Interviewer: What is the target?

Designer: A eukaryotic nucleoside diphosphate kinase, an enzyme that transfers phosphate between nucleotides.

Interviewer: The target sequence is MEGLVLQMCLGNGFSGALAIPAAVYMLQEQEVHAAQMEQTFIAIKPDGVQRGLISEIVSRFERKGFKLVAIKVVVPSKEFAQKHYHDLKERPFFNGLCDFLSSGPVIAMVWEGEGVIKYGRKLIGATDPQKSEPGTIRGDLAVVVGRNIIHGSDGPETAKDEINLWFKPEDLVSYSSNAEKWIYGE

The starting minibinder is MTEEEVKELANEILQKFFEKNPGADPSDIREVDVEINGRTFEFDFESLEEFEEKIIEVARELA

In silico complex, binder last:
Amino acid sequence: MEGLVLQMCLGNGFSGALAIPAAVYMLQEQEVHAAQMEQTFIAIKPDGVQRGLISEIVSRFERKGFKLVAIKVVVPSKEFAQKHYHDLKERPFFNGLCDFLSSGPVIAMVWEGEGVIKYGRKLIGATDPQKSEPGTIRGDLAVVVGRNIIHGSDGPETAKDEINLWFKPEDLVSYSSNAEKWIYGE
Amino acid sequence: MTEEEVKELANEILQKFFEKNPGADPSDIREVDVEINGRTFEFDFESLEEFEEKIIEVARELA
């Protein structure tokens, strides 16, 4: 890049030759890291929040080795719930879904880690808590289908859409955990 | 039954399921039992689309 040669003549901290390779390296490393680290959307629904299950649920994701990169408490508006369920707007049960999601506080979260989408669903368990294995969130903490306390994205496309709906890009933090080499063996 | 009548029956079954279970989330629904005409059907699926396909199959058998 011939344009950066001009920066080498300035005496105030521009290192044009070093800046070009470092910038390219940082961009490449950032892209590779983002492409390798999967993210999922996890929500503790109004029933889970009202039952006081937030800390227990968060601890299970942390103990598996997943990294929390966003979290907030919110009471969704009905209009926001309609955006969340937009693909279902023509279904007869659409209003009931939106009413429930907007009926109380929700803890919205983004979790990051290898295989977090599929494994997040394993941590959660089956939709029917009575069919969920012991050790899963629903198997240990829920009783009936209509009050199954938690939501997790069911695939990569859904995870991307739900994260983008519930969070702004600046709400997600980027950081290295001190535990990463003990979890992944780097 | 015609295919339209099968789909209408399947939609009624789905509507009753979510009306009875307003906290169930269609975007992570899987592995539920549904009672239809006093019979319990056990479904193992990974998405709402698969659930709908299974319900349509049952509606066809009931016809």

Where is the site?

Designer: It spans target helices bearing H84, Y85, F93 and R121, a strand bearing H151, and loops including G125 to D128 and V145 to N148. All structures and binding effects here are computational estimates, with no experiment behind them. The starting binder has no reliable placement on the target.

Interviewer: The first round pairs G23W, in a binder loop, with E31Q, in its first strand. What happens?

Designer: Neither original residue has known contacts, and the pair underperforms in silico. The binder remains unplaced, and the two effects can't be separated.

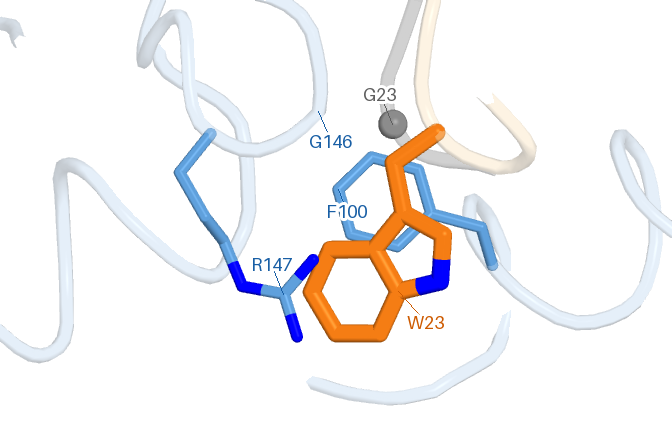
G23W near target F100, G146 and R147, with the old side chain gray, the new one orange and target residues blue. In every panel, a dashed line is a polar contact in that particular model; only those that persist from model to model count as bonds in the text.

Interviewer: What about R30Q, at a loop arginine with no assigned partner?

Designer: The prediction is essentially unchanged. Q30 hydrogen-bonds to the backbone of target G125, and its own backbone bonds to target T127. Those contacts bring no overall gain, so the start remains the best design so far.

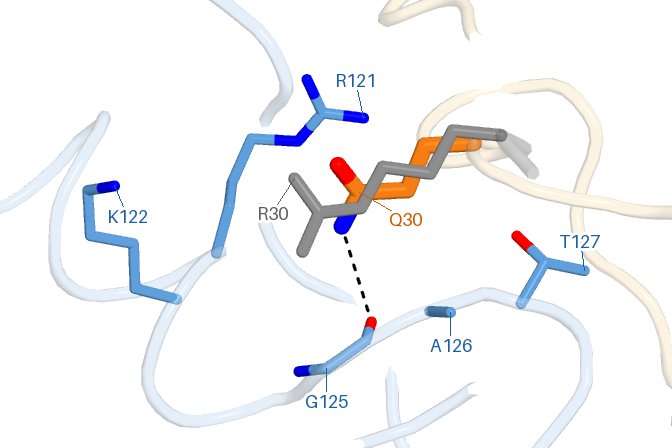
R30Q beside target R121, G125 and T127.

Interviewer: And D28L, in the same loop?

Designer: D28 has no established contacts, and the leucine is predicted to destabilize the complex. No dependable arrangement emerges, though losing a charge may matter.

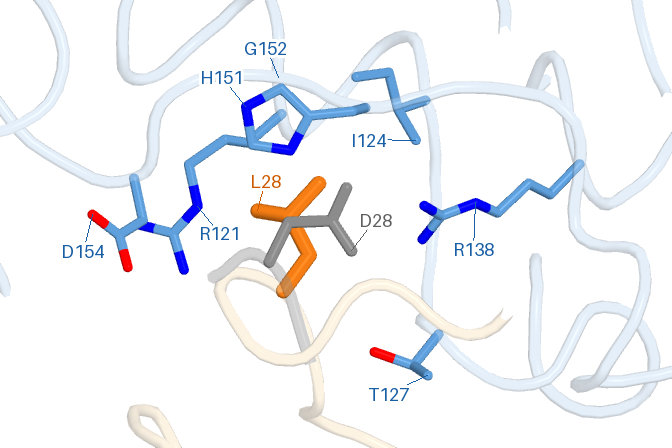
D28L with target R121, R138 and H151.

Interviewer: Suppose that aspartate becomes threonine, D28T, alongside E52Q in the binder's second helix?

Designer: E52 also lacks a known partner. Together they underperform in silico. Each removes a negative charge, but with the binder still unplaced, neither can be singled out.

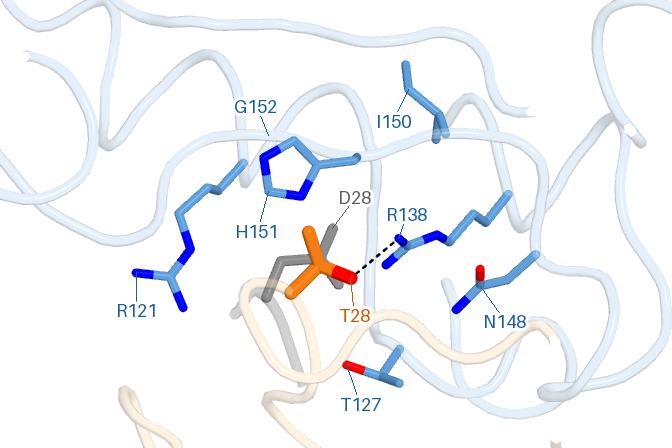
D28T with target R121, T127 and R138.

Interviewer: How does E52Q fare with G23E?

Designer: From the same undefined contacts, this combination is predicted to destabilize the complex. The binder's position stays uncertain, leaving no interaction to explain it.

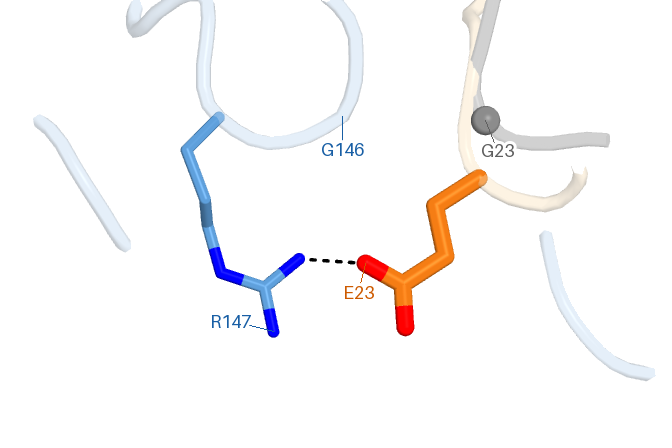
G23E near target G146 and R147, with the old binder laid onto the new pose.

Interviewer: What does E46Y do in its binder loop?

Designer: The glutamate has no identified partner, and tyrosine underperforms in silico. It trades a charge for an aromatic ring, but no trustworthy contacts show which matters.

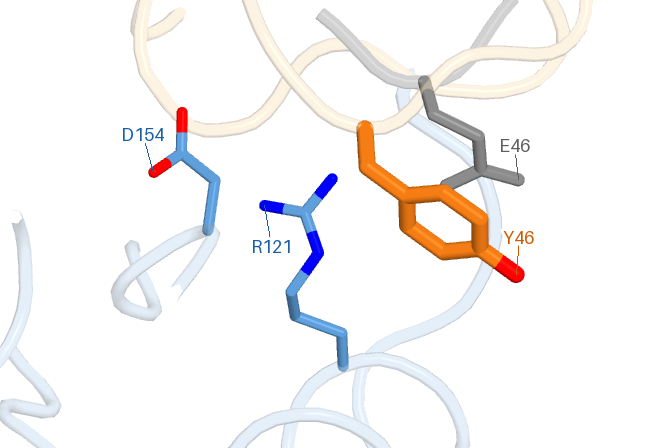
E46Y beside target R121 and D154.

Interviewer: And Q15F, in the binder's first helix?

Designer: Q15's contacts are unknown, and the design performs about the same in silico. The added ring doesn't settle the binder, and the mutation is not kept.

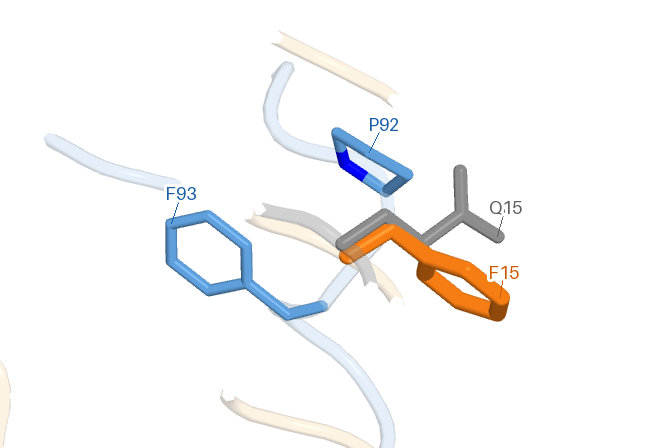
Q15F near target P92 and F93.

Interviewer: What about D25V, at another loop aspartate?

Designer: D25 has no defined contacts, and the prediction is a less stable complex. Valine can't make aspartate's side-chain hydrogen bonds, a possible cause that the uncertain placement leaves open.

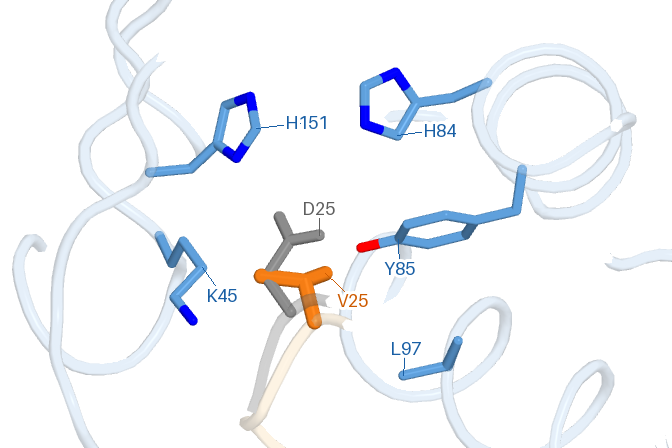
D25V among target K45, Y85 and H151.

Interviewer: How does G23W do when paired with E31I?

Designer: Again starting from no known contacts, the pair underperforms in silico and stays unplaced. Both tryptophan designs also alter binder E31, so the tryptophan's own effect is unknown.

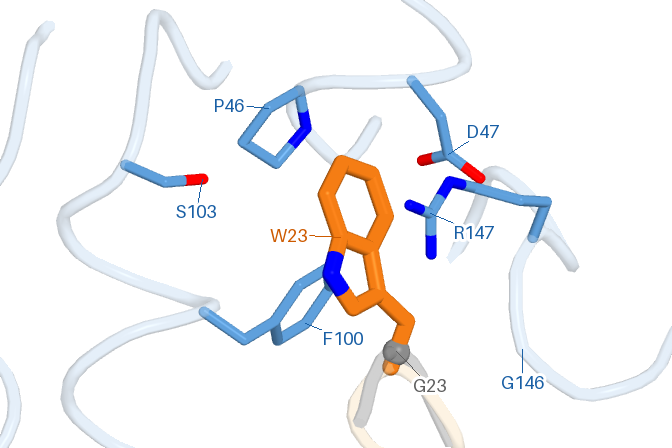
G23W near target D47, F100 and R147.

Interviewer: And G23E alone?

Designer: Replacing just that glycine, whose contacts are unresolved, is predicted to destabilize the complex. There is still no firm placement. Every design replacing G23 does worse, so perhaps the loop needs glycine's small size or backbone freedom.

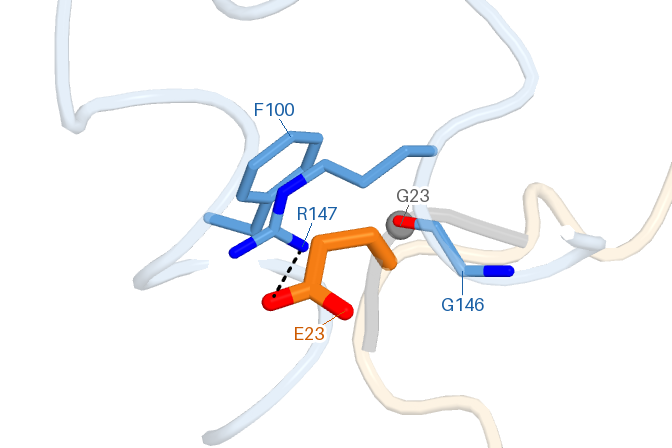
G23E near target F100, G146 and R147.

Interviewer: What happens with D28Q?

Designer: With D28's partners still unknown, glutamine underperforms in silico and yields no reliable contacts. Leucine, threonine and glutamine all lack the negative charge, which suggests it is useful here, although threonine came with a second mutation.

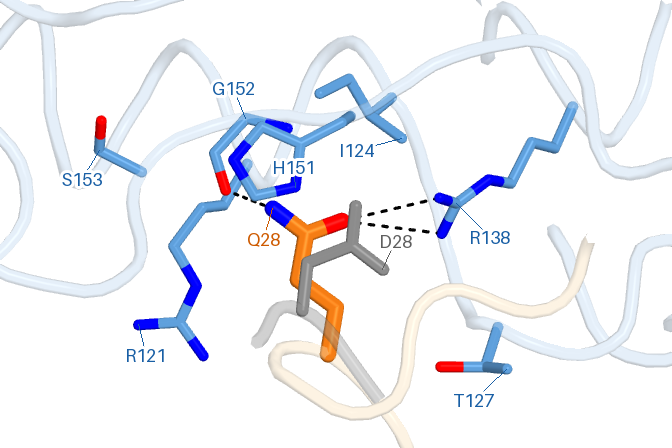
D28Q with target R121, R138 and G152.

Interviewer: What about F17I, in the first helix?

Designer: F17 has no established target contact, and the swap is predicted to destabilize the complex. The binder remains unplaced. Isoleucine's branched side chain may suit the helix less well, but that is conjecture.

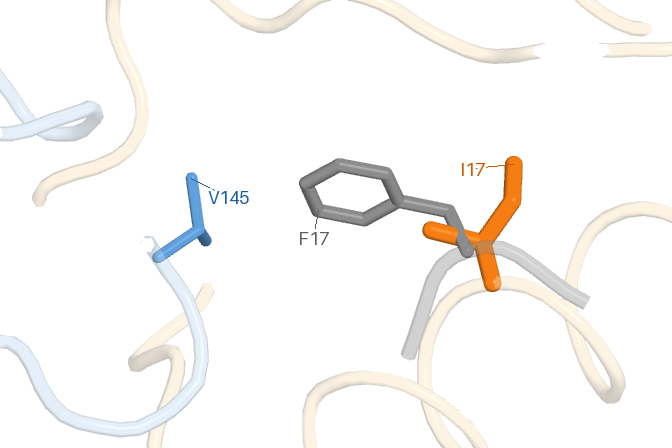
F17I near target V145.

Interviewer: And N21L, in the loop after that helix?

Designer: The asparagine has no known partner, and in silico the leucine underperforms it. No reliable contacts appear to explain why.

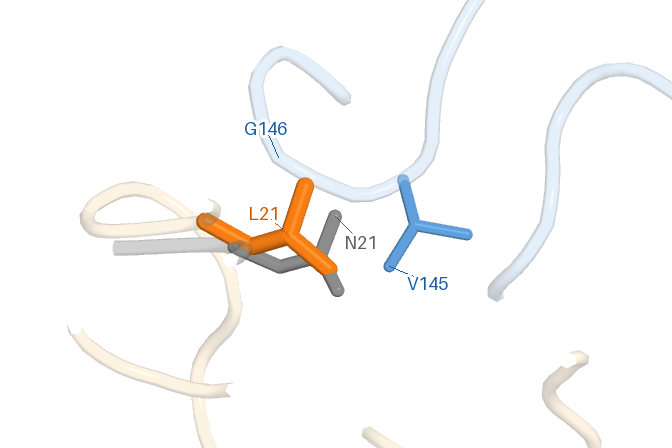
N21L near target V145 and G146.

Interviewer: How about A24L, further along the loop?

Designer: A24's contacts are undefined, and predicted stability is about level. The larger side chain seems tolerated without anchoring the binder. The start is still the best design so far.

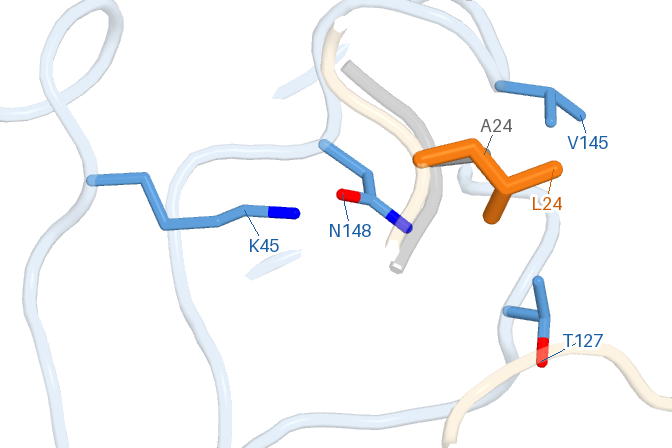
A24L among target K45, T127, V145 and N148.

Interviewer: What does S27K do in that loop?

Designer: The serine has no assigned contacts. Lysine outperforms it in silico by a wide margin, giving a new best design so far. K27 forms a salt bridge with target E162, hydrogen-bonds to the backbone of target H84, and lies against target H84, Y85 and E162. Its long chain probably supplies both the packing surface and the reach to deliver a positive charge where serine cannot.

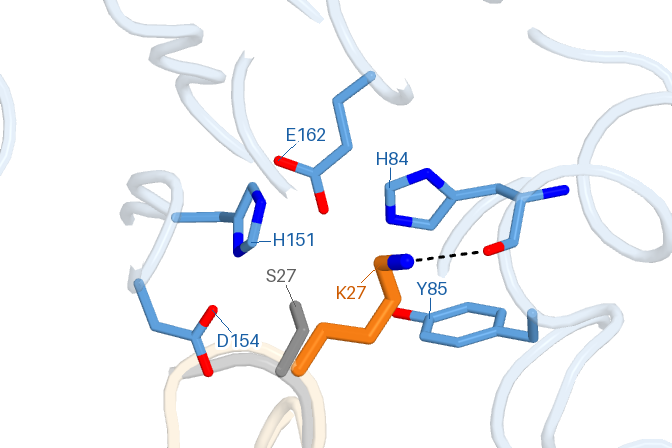
S27K with target H84, Y85 and E162.

Interviewer: Keeping K27, what comes of the loop mutations A24V and F45A together?

Designer: In this background, binder A24 only grazes target L97, T127, V145, G146 and N148, while binder F45 makes no consistent target contact. The pair is predicted to stabilize the complex, and both are kept. V24 nestles against target V145, whereas A45 still has no regular partner.

Elsewhere, binder E19 comes to rest against target F93, and binder P22 against target G96. Binder D28 gains a salt bridge with target R121, but loses its backbone hydrogen bond to R121 and its hydrogen bond to target H151. Binder N21 loses its packing with target V145. Valine may fit that nonpolar spot better, but neither mutation appears alone, so the credit can't be divided.

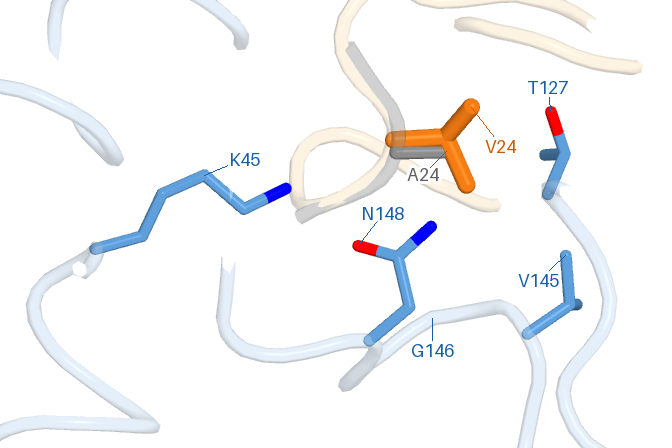
A24V with target T127, V145 and N148.

Interviewer: Which design is best overall?

Designer: The one carrying A24V, S27K and F45A. It far outperforms the start in silico, and its interface is modeled with confidence.

Its sequence is MTEEEVKELANEILQKFFEKNPGVDPKDIREVDVEINGRTFEFDAESLEEFEEKIIEVARELA

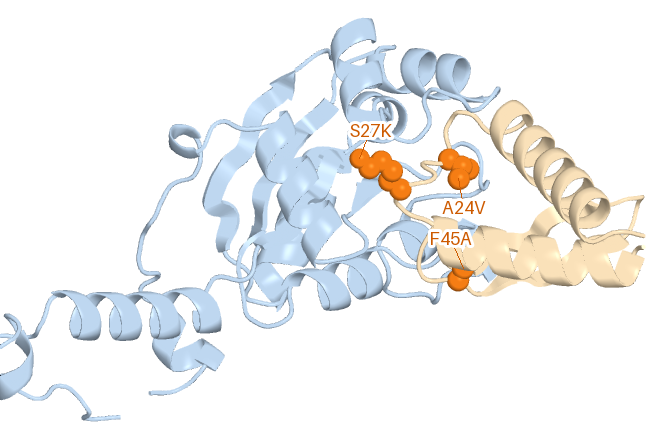
The final complex, with the target pale blue, the binder pale orange and side chains that differ from the start as orange spheres.

Interviewer: So what does this target want from a binder?

Designer: The predictions favor a loop, binder positions 22 to 30, that combines complementary charges with close packing. The clearest evidence is for a long, positive side chain at 27, reaching target E162 and H84. Beside it they favor an acid: binder D28 forms salt bridges with target R121 and R138. Binder D25 hydrogen-bonds to target Y85 and H151, which valine's side chain could not do.

Glycine is favored at 23, where the binder backbone bonds to target K45. A compact nonpolar residue at 24 fits against target V145, though its benefit is seen only alongside F45A. Binder P26 packs with target L88 and L97, and binder F18 and E19 with target F93.

Around that loop, binder E31 makes backbone hydrogen bonds with target T127 and D128. Binder D33 and E42 pair with target K131, binder E46 with target R121, and binder E52 with target R91. These are modeled contacts whose individual worth is mostly unknown.

The predictions argue against removing the acids at binder positions 25, 28 and 46, replacing G23, or introducing F17I or N21L, although all those comparisons come from a binder without a settled position. Extra hydrophobic bulk alone, as in Q15F or A24L, brings no predicted gain in that background. What they favor most is a charge placed within reach of its partner.